Mutations in a nanobody modelled against a PncC family amidohydrolase

A proline at the start of a helix, with its rigid, nonpolar ring, is the most distinctive residue of this site on the target, a PncC family amidohydrolase from Actinomycetes. The binder is a nanobody (VHH). Structures and outcomes alike are computed, and no assay stands behind any ranking.

Target sequence: MVPKGAVALDPGRHGRGARRATHSAGSPEVARVLADGARERFGADVGVGITGVAGPGGGTEAKPVGYVCFCVTTADGRVIARDPRLPGGRTDIRERSTDVGMHLLLRAARGA

Starting nanobody: QVQLQESGGGLVQAGDSLRLSCAASGRTFSIKYTGWFRQAPGKEREFVAGIFWSIGSTHYADFVKGRFTISRDNVKNTVYLQMNSLKPEDTAVYYCAAMTRFYELGNPEDYDYWGQGTQVTVSS

Co-folded model of the target and the binder:
């Protein structure tokens, strides 16, 4: 049986309502909550949460523009986190975040 | 470098509660995640519970959900494991471990720093 996956992204790119991404400036905890929420909402086996600072503003010294948190959670209890600094401008960061998120989802769904 | 010191272990009866502490010192600003692991004689070290150091989100192994609670005191840089409804199969040496760069949160090989362990023994 092929595992079902789901991804939750930072709301600023999609223009959706009161997501935490714009006010939280990205954190590993928010990424995990997004991952769990995606699995639950879609009935999936693997969830990926993505949240971070795409810019042009909103960065801090601790969480500069390009700081993006990813978390993968699975129905069997695995939790994998990453928090890289992604290069480029706002559009690059958002596109790279989506690419990384989909890559992590596909790898986790394949089991290996 | 980071130093971790567990305390609070001991001998208790089945059904009792125990609170473990993990005091962190040194470069504690570098800690991103703290996990509790346990190891019974002849078995591999297994994940029990963990907590993110940013806003305190938690994760539990399936076998301990509902009985154990992990928490953190930011002022004291101390992580707690409240263990309720203890069973003889919970008997083990309990270790705290810290991760300073994220990897797989349930995998002991991905943790950078370890305490020396504290023994928990649950008798019938």
């Amino acid at each position: 049986m092929v595992p079902k996956g789901a991804v939750a992204l930072d709301p600023g790119r999609h223009g959706r309502g009161a997501r935490r991404a714009t006010h939280s400036a990205g954190s590993p905890e928010v990424a995990r909550v997004l991952a769990d929420g995606a699995r639950e909402r879609f009935g999936a086996d693997v969830g990926v949460g993505i949240t971070g600072v795409a810019g042009p503003g909103g960065g801090t010294e601790a969480k500069p523009v390009g700081y993006v948190c990813f978390c993968v959670t699975t129905a069997d209890g695995r939790v994998i986190a990453r928090d890289p600094r992604l290069p480029g401008g706002r559009t690059d960061i958002r596109e790279r975040s989506t690419d990384v998120g989909m890559h992590l989802l596909l790898r986790a769904a394949r089991g290996a | 470098q980071v130093q971790l010191q567990e305390s609070g272990g001991g001998l208790v009866q089945a059904g009792d509660s125990l609170r473990l502490s993990c005091a962190a010192s040194g470069r504690t600003f570098s800690i991103k995640y703290t996990g509790w692991f346990r190891q019974a004689p002849g078995k591999e070290r297994e994940f029990v519970a963990g907590i993110f150091w940013s806003i305190g989100s938690t994760h539990y192994a399936d076998f301990v959900k509902g009985r154990f609670t992990i928490s953190r005191d930011n002022v004291k840089n101390t992580v707690y494991l409240q263990m309720n409804s203890l069973k003889p199969e919970d008997t083990a040496v309990y270790y705290c471990a810290a991760m300073t760069r994220f990897y797989e949160l349930g995998n002991p090989e991905d943790y950078d720093y370890w305490g020396q362990g504290t023994q928990v023994t649950v008798s019938s």

Numbering runs sequentially along each chain, not by an antibody scheme. All mutations are in the nanobody, and each mutant is made from and compared with the running best. At first that is the starting design, which has no reliable placement on the target.

1. The pair p.Ser57Asp in CDR2 and p.Tyr103Gln in CDR3 ranks lower than the start. Neither design docks convincingly, so there are no contacts to explain the difference, and both mutations are dropped.

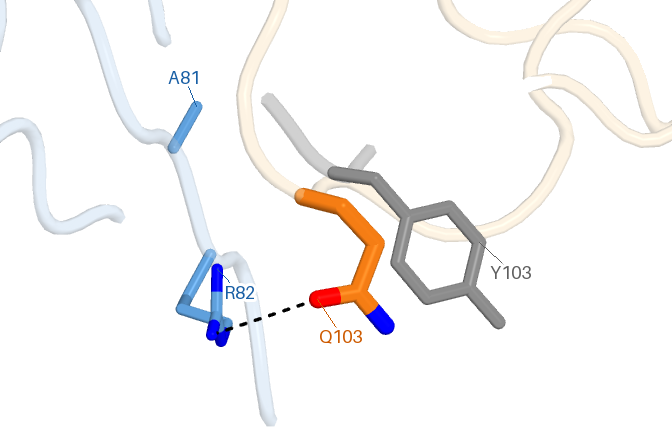
Close-up of p.Tyr103Gln, with the old side chain in gray, the new one in orange, and target residues Ala81 and Arg82 in blue. These views use one predicted model apiece and draw its polar contacts as dashes; the text follows the consensus of the predictions, so the two can differ.

2. With p.Ile55Asp in CDR2, the nanobody is predicted to bind worse. A carboxylate replaces a branched hydrocarbon, but the placement remains uncertain and offers no structural reason. The start is still the running best.

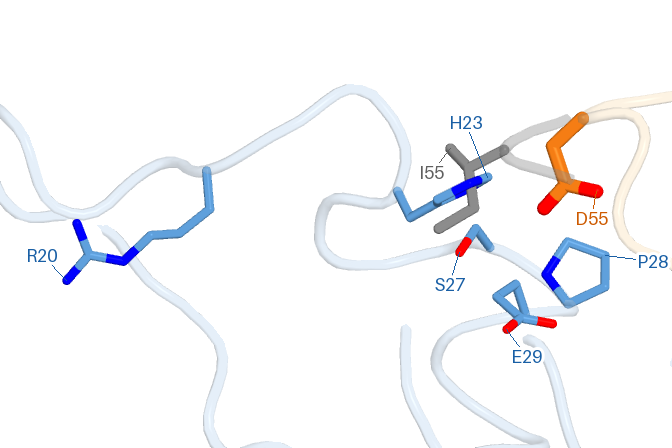
The p.Ile55Asp mutation with target residues Arg20, His23, Ser27, Pro28 and Glu29.

3. The CDR2 mutation p.Ser57Gly ranks far higher and becomes the running best. A defined complex appears, in which the backbone of binder Ile55, Gly56 and Gly57 hydrogen-bonds to Glu29 on the target helix, while CDR3 runs along a target strand. Having no side chain, glycine probably allows a turn or a close approach that serine disfavors.

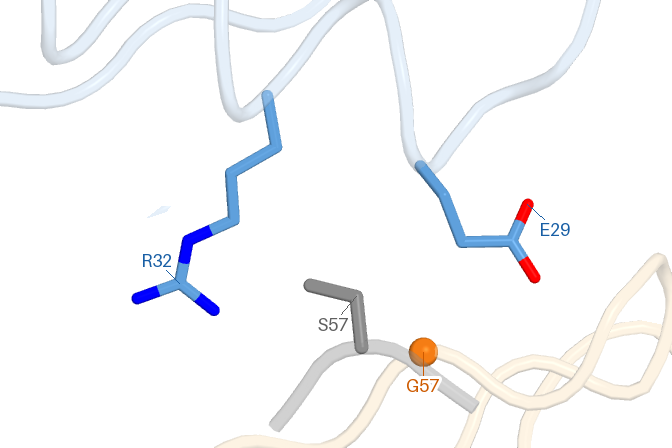
The p.Ser57Gly mutation with target Glu29 and Arg32.

4. Combining p.Gly56Ser in CDR2 with p.Phe102Leu in CDR3 gives a mutant that ranks far lower. In the running best, the Gly56 backbone bonds to target Glu29, and Phe102 lies against target Pro28, Ala81, Arg82 and Asp83, spanning helix and strand. The mutant has no dependable placement; a less flexible turn, the missing ring or both could be responsible.

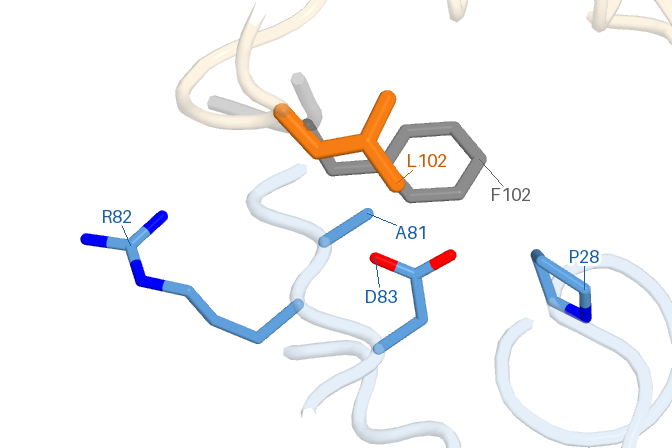
The p.Phe102Leu mutation with target Pro28, Ala81, Arg82 and Asp83.

5. On its own, p.Phe102Asp is predicted to bind far worse, and the defined complex is lost. Aspartate likely fails to cover target Pro28 and Ala81 as the phenyl ring does, and it would bring a negative charge close to target Asp83.

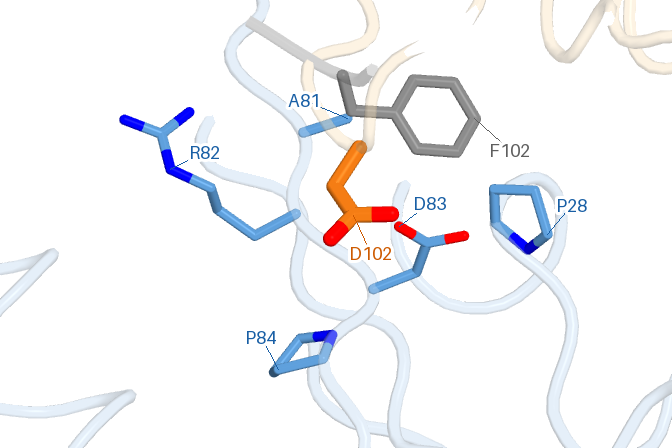
The p.Phe102Asp mutant laid onto the earlier design's pose, with target Pro28, Ala81, Arg82, Asp83 and Pro84.

6. A charge reversal in CDR3, p.Glu104Arg, ranks far lower. The glutamate forms a salt bridge with target Arg78 and rests against target Ile80, whereas the mutant cannot be placed reliably. The natural inference is that an attraction has become a repulsion between arginines.

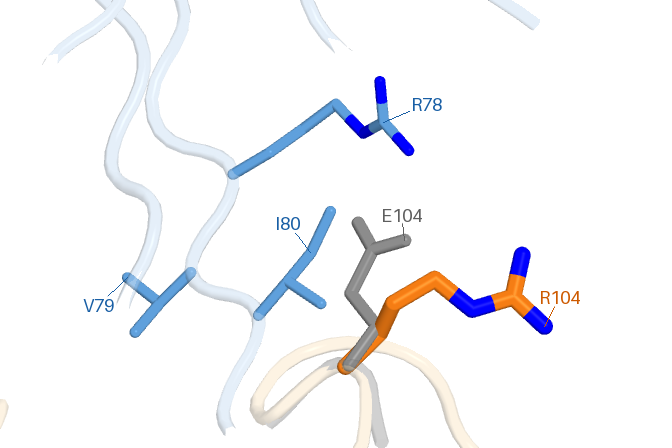
The p.Glu104Arg mutant overlaid on the earlier design's pose, with target Arg78, Val79 and Ile80.

7. Together, p.Ser54Arg in CDR2 and p.Glu104Asp in CDR3 rank lower. Asp104 keeps both the salt bridge to target Arg78 and the contact with Ile80. Ser54 sits against target Pro28, but Arg54 finds no lasting partner. Binder Ile55 and Leu105 gain contacts with target Pro28 and Ala81 respectively, yet the CDR2 backbone loses its hydrogen bonds to Glu29. That suggests the cost lies in CDR2, though the two mutations are not separated.

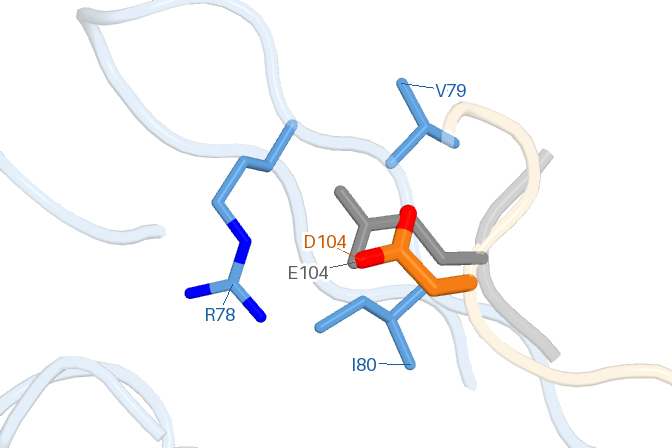
The p.Glu104Asp mutation with target Arg78, Val79 and Ile80.

8. In CDR1, p.Lys32Ser leaves the nanobody predicted to bind far worse. Lysine lies against target Asp83 and forms a salt bridge with it. Serine has neither the reach nor the charge, and no convincing complex remains, so this ion pair appears to anchor that end of the site.

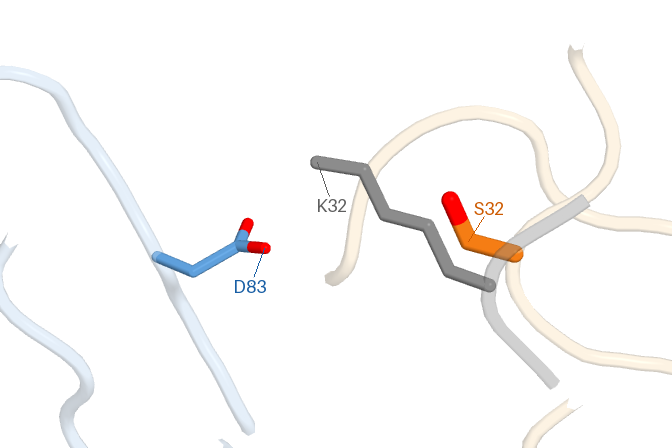
The p.Lys32Ser mutation with target Asp83.

9. The mutant carrying p.Ser54Lys in CDR2 and p.Leu105Met in CDR3 ranks far lower. Beforehand, Ser54 touches target Pro28, and Leu105 both leans on target Val79 and pairs with it through a main-chain hydrogen bond. With the longer, more flexible side chains the docking becomes uncertain, and I cannot assign the loss to either one.

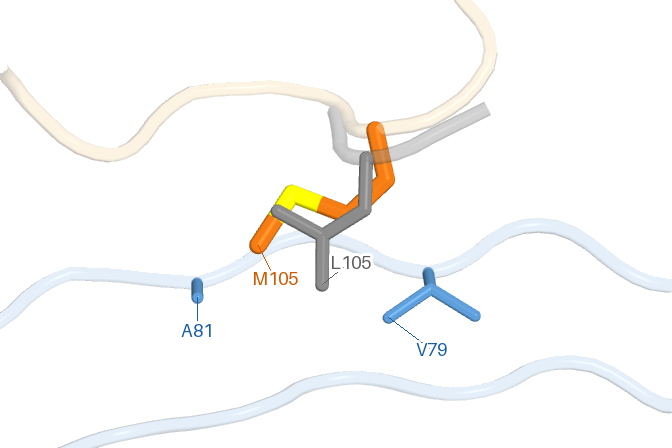
The p.Leu105Met mutation with target Val79 and Ala81.

10. With p.Phe52Tyr in CDR2 and p.Gly106Glu in CDR3, the design is predicted to bind worse. Tyr52 covers target Pro28 and Glu29 just as phenylalanine does. Gly106 grazes target Val79, Glu106 only brushes target Gly77 and Val79, and binder Tyr103 gains a contact with target Arg82. These contacts do not explain the decline.

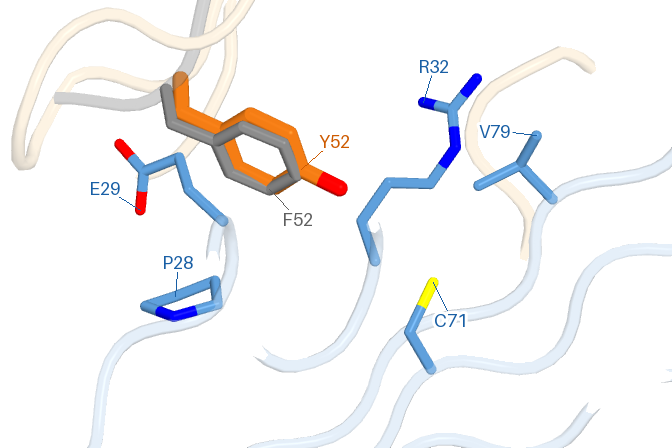
The p.Phe52Tyr mutation with target Pro28, Glu29, Arg32, Cys71 and Val79.

11. Two CDR3 mutations, p.Phe102Ile and p.Glu104Ser, together rank far lower. They remove the ring that spans target Pro28 and Ala81 to Asp83, along with the carboxylate that pairs with target Arg78. No trustworthy placement survives, and the earlier single mutants suggest that either loss could matter.

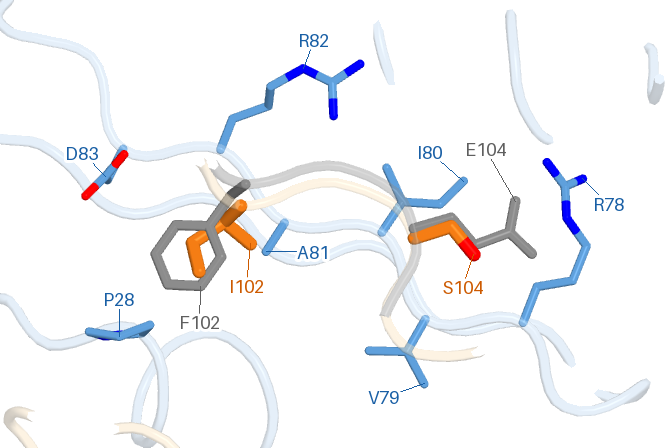
The p.Phe102Ile and p.Glu104Ser mutant laid onto the earlier design's pose, with target Pro28 and Arg78 through Asp83.

12. The CDR3 pair p.Tyr103Val and p.Leu105Lys is predicted to bind far worse. Tyr103 and Leu105 bond main chain to main chain with target Ala81 and Val79, much as neighboring strands do in a sheet, while the mutant has no settled position. A charged lysine may suit Val79 poorly, but the valine's share is unknown. The running best still carries only p.Ser57Gly.

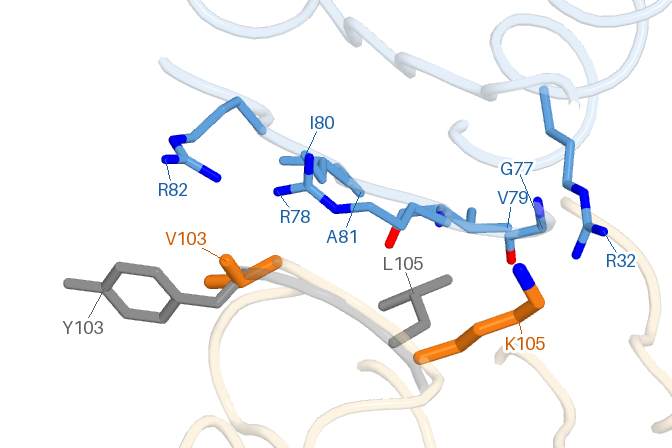
The p.Tyr103Val and p.Leu105Lys mutant overlaid on the earlier design's pose, with target Arg32 and Gly77 through Arg82.

13. Pairing p.Ile55Asp in CDR2 with p.Glu109Asp in CDR3 ranks higher, and both are carried forward. Ile55 touches target Ser24 and Glu29 and bonds to Glu29 through its own backbone. Asp55 instead hydrogen-bonds to target Ser27 and the backbone of Glu29, nestling against Pro28 and Glu29. This looks like helix capping, since a carboxylate suits the free amide groups at a helix's amino end. Meanwhile binder Ser54 eases off Pro28, and Gly56 and Gly57 lose their bonds to Glu29. Position 109 has no persistent target contact before or after, so Asp55 is the likelier contributor, though it is not isolated here. The same mutation ranks lower in mutant 2, perhaps because it needs Gly57 to position the loop.

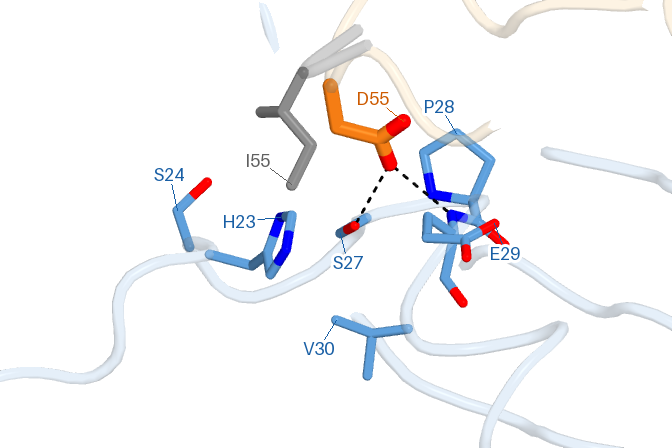
The p.Ile55Asp mutation with target His23, Ser24, Ser27, Pro28, Glu29 and Val30.

14. The CDR3 mutant p.Tyr103Ala is predicted to bind better and becomes the running best. Alanine keeps the main-chain hydrogen bond to target Ala81, so that pairing does not need the ring. Elsewhere, binder His59 shifts from target Arg32 to Val79. The smaller side chain may let the nanobody settle more comfortably along the strand.

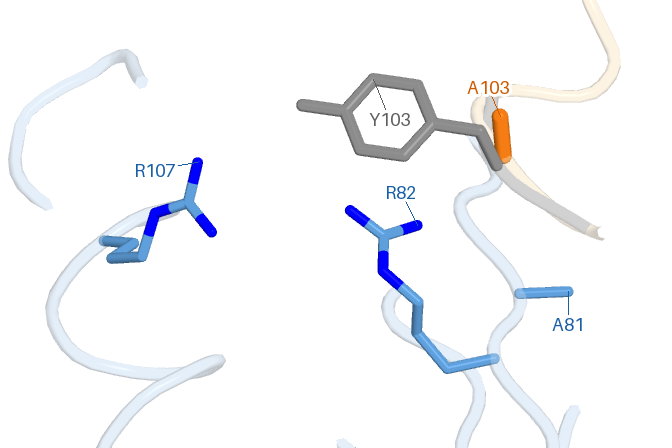
The p.Tyr103Ala mutation with target Ala81, Arg82 and Arg107.

15. With p.Ser54Arg and p.Gly57Arg in CDR2, the mutant ranks far lower. By now Ser54 and Gly57 only skim target Pro28 and Glu29 respectively, yet replacing them leaves no reliable complex. An acidic Glu29 might seem to invite arginine, but the added bulk probably disturbs the turn.

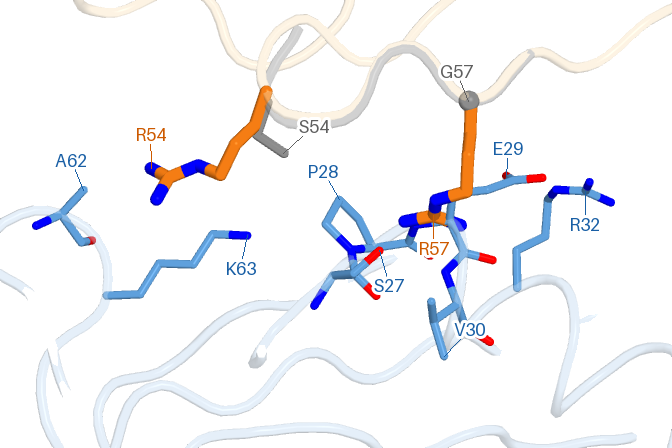
The p.Ser54Arg and p.Gly57Arg mutant laid onto the earlier design's pose, with target Ser27 through Val30, Arg32, Ala62 and Lys63.

16. Exchanging one aromatic for another, p.Phe102Trp is predicted to bind far worse. The phenyl ring's fit against target Pro28 and Ala81 to Asp83 gives way to an uncertain placement. Since mutants with leucine, isoleucine or aspartate here also rank far lower, the spot seems to select for size and shape as well as nonpolar character.

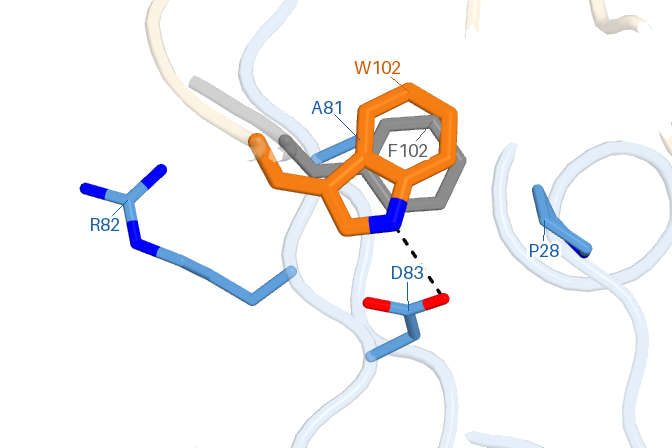
The p.Phe102Trp mutation with target Pro28, Ala81, Arg82 and Asp83.

17. Taken alone, p.Gly57Arg ranks far lower. Arginine lies against target Glu29, which glycine only grazes, and binder His59 gains a hydrogen bond and packing with target Arg32. However, binder Asp55 loses its bonds to target Ser27 and the Glu29 backbone, leaves Pro28, and ends up near the like charge of Glu29. A side chain at 57 apparently dislodges the helix cap, at a cost the new contacts do not repay.

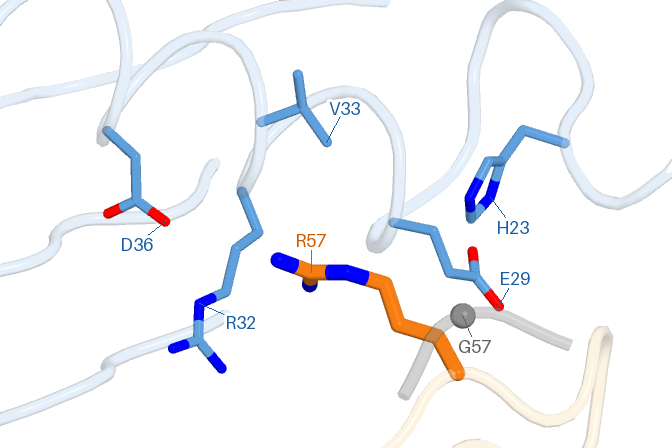
The p.Gly57Arg mutation with target His23, Glu29, Arg32, Val33 and Asp36.

The overall best is mutant 14, which carries p.Ile55Asp, p.Ser57Gly, p.Tyr103Ala and p.Glu109Asp. It has a confidently modelled interface and is predicted to bind far better than the start.

Final nanobody: QVQLQESGGGLVQAGDSLRLSCAASGRTFSIKYTGWFRQAPGKEREFVAGIFWSDGGTHYADFVKGRFTISRDNVKNTVYLQMNSLKPEDTAVYYCAAMTRFAELGNPDDYDYWGQGTQVTVSS

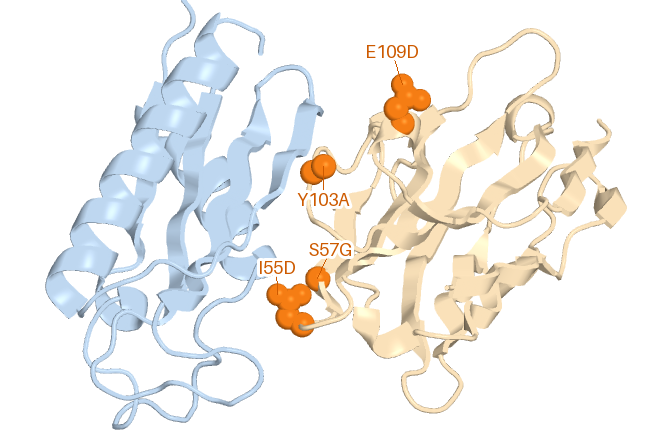
The whole final complex, with the target in pale blue, the binder in pale orange, and side chains that differ from the start as orange spheres.

The predictions favor a binder that holds both the start of the target helix and the neighboring strand. At the helix, they favor glycine at binder position 57 and, with that in place, an aspartate at 55 that reaches target Ser27 and the Glu29 backbone. Binder Phe52 covers target Pro28 and Glu29, and a phenylalanine at 102 bridges from Pro28 to the strand.

Along the strand, they favor main-chain pairing from binder positions 103 and 105 to target Ala81 and Val79, with a small alanine at 103 and with Leu105 and His59 against that valine. Complementary charges flank this pairing: a lysine at binder position 32 for target Asp83, and an acidic side chain at 104 for target Arg78.

The clearest things to avoid are removing or reversing those charges, putting an acid or a larger ring at 102, and adding bulk at 57. Long basic residues at 54 and the substitutions tried at 52, 56, 105 and 106 also look unfavorable, though that evidence comes only from double mutants.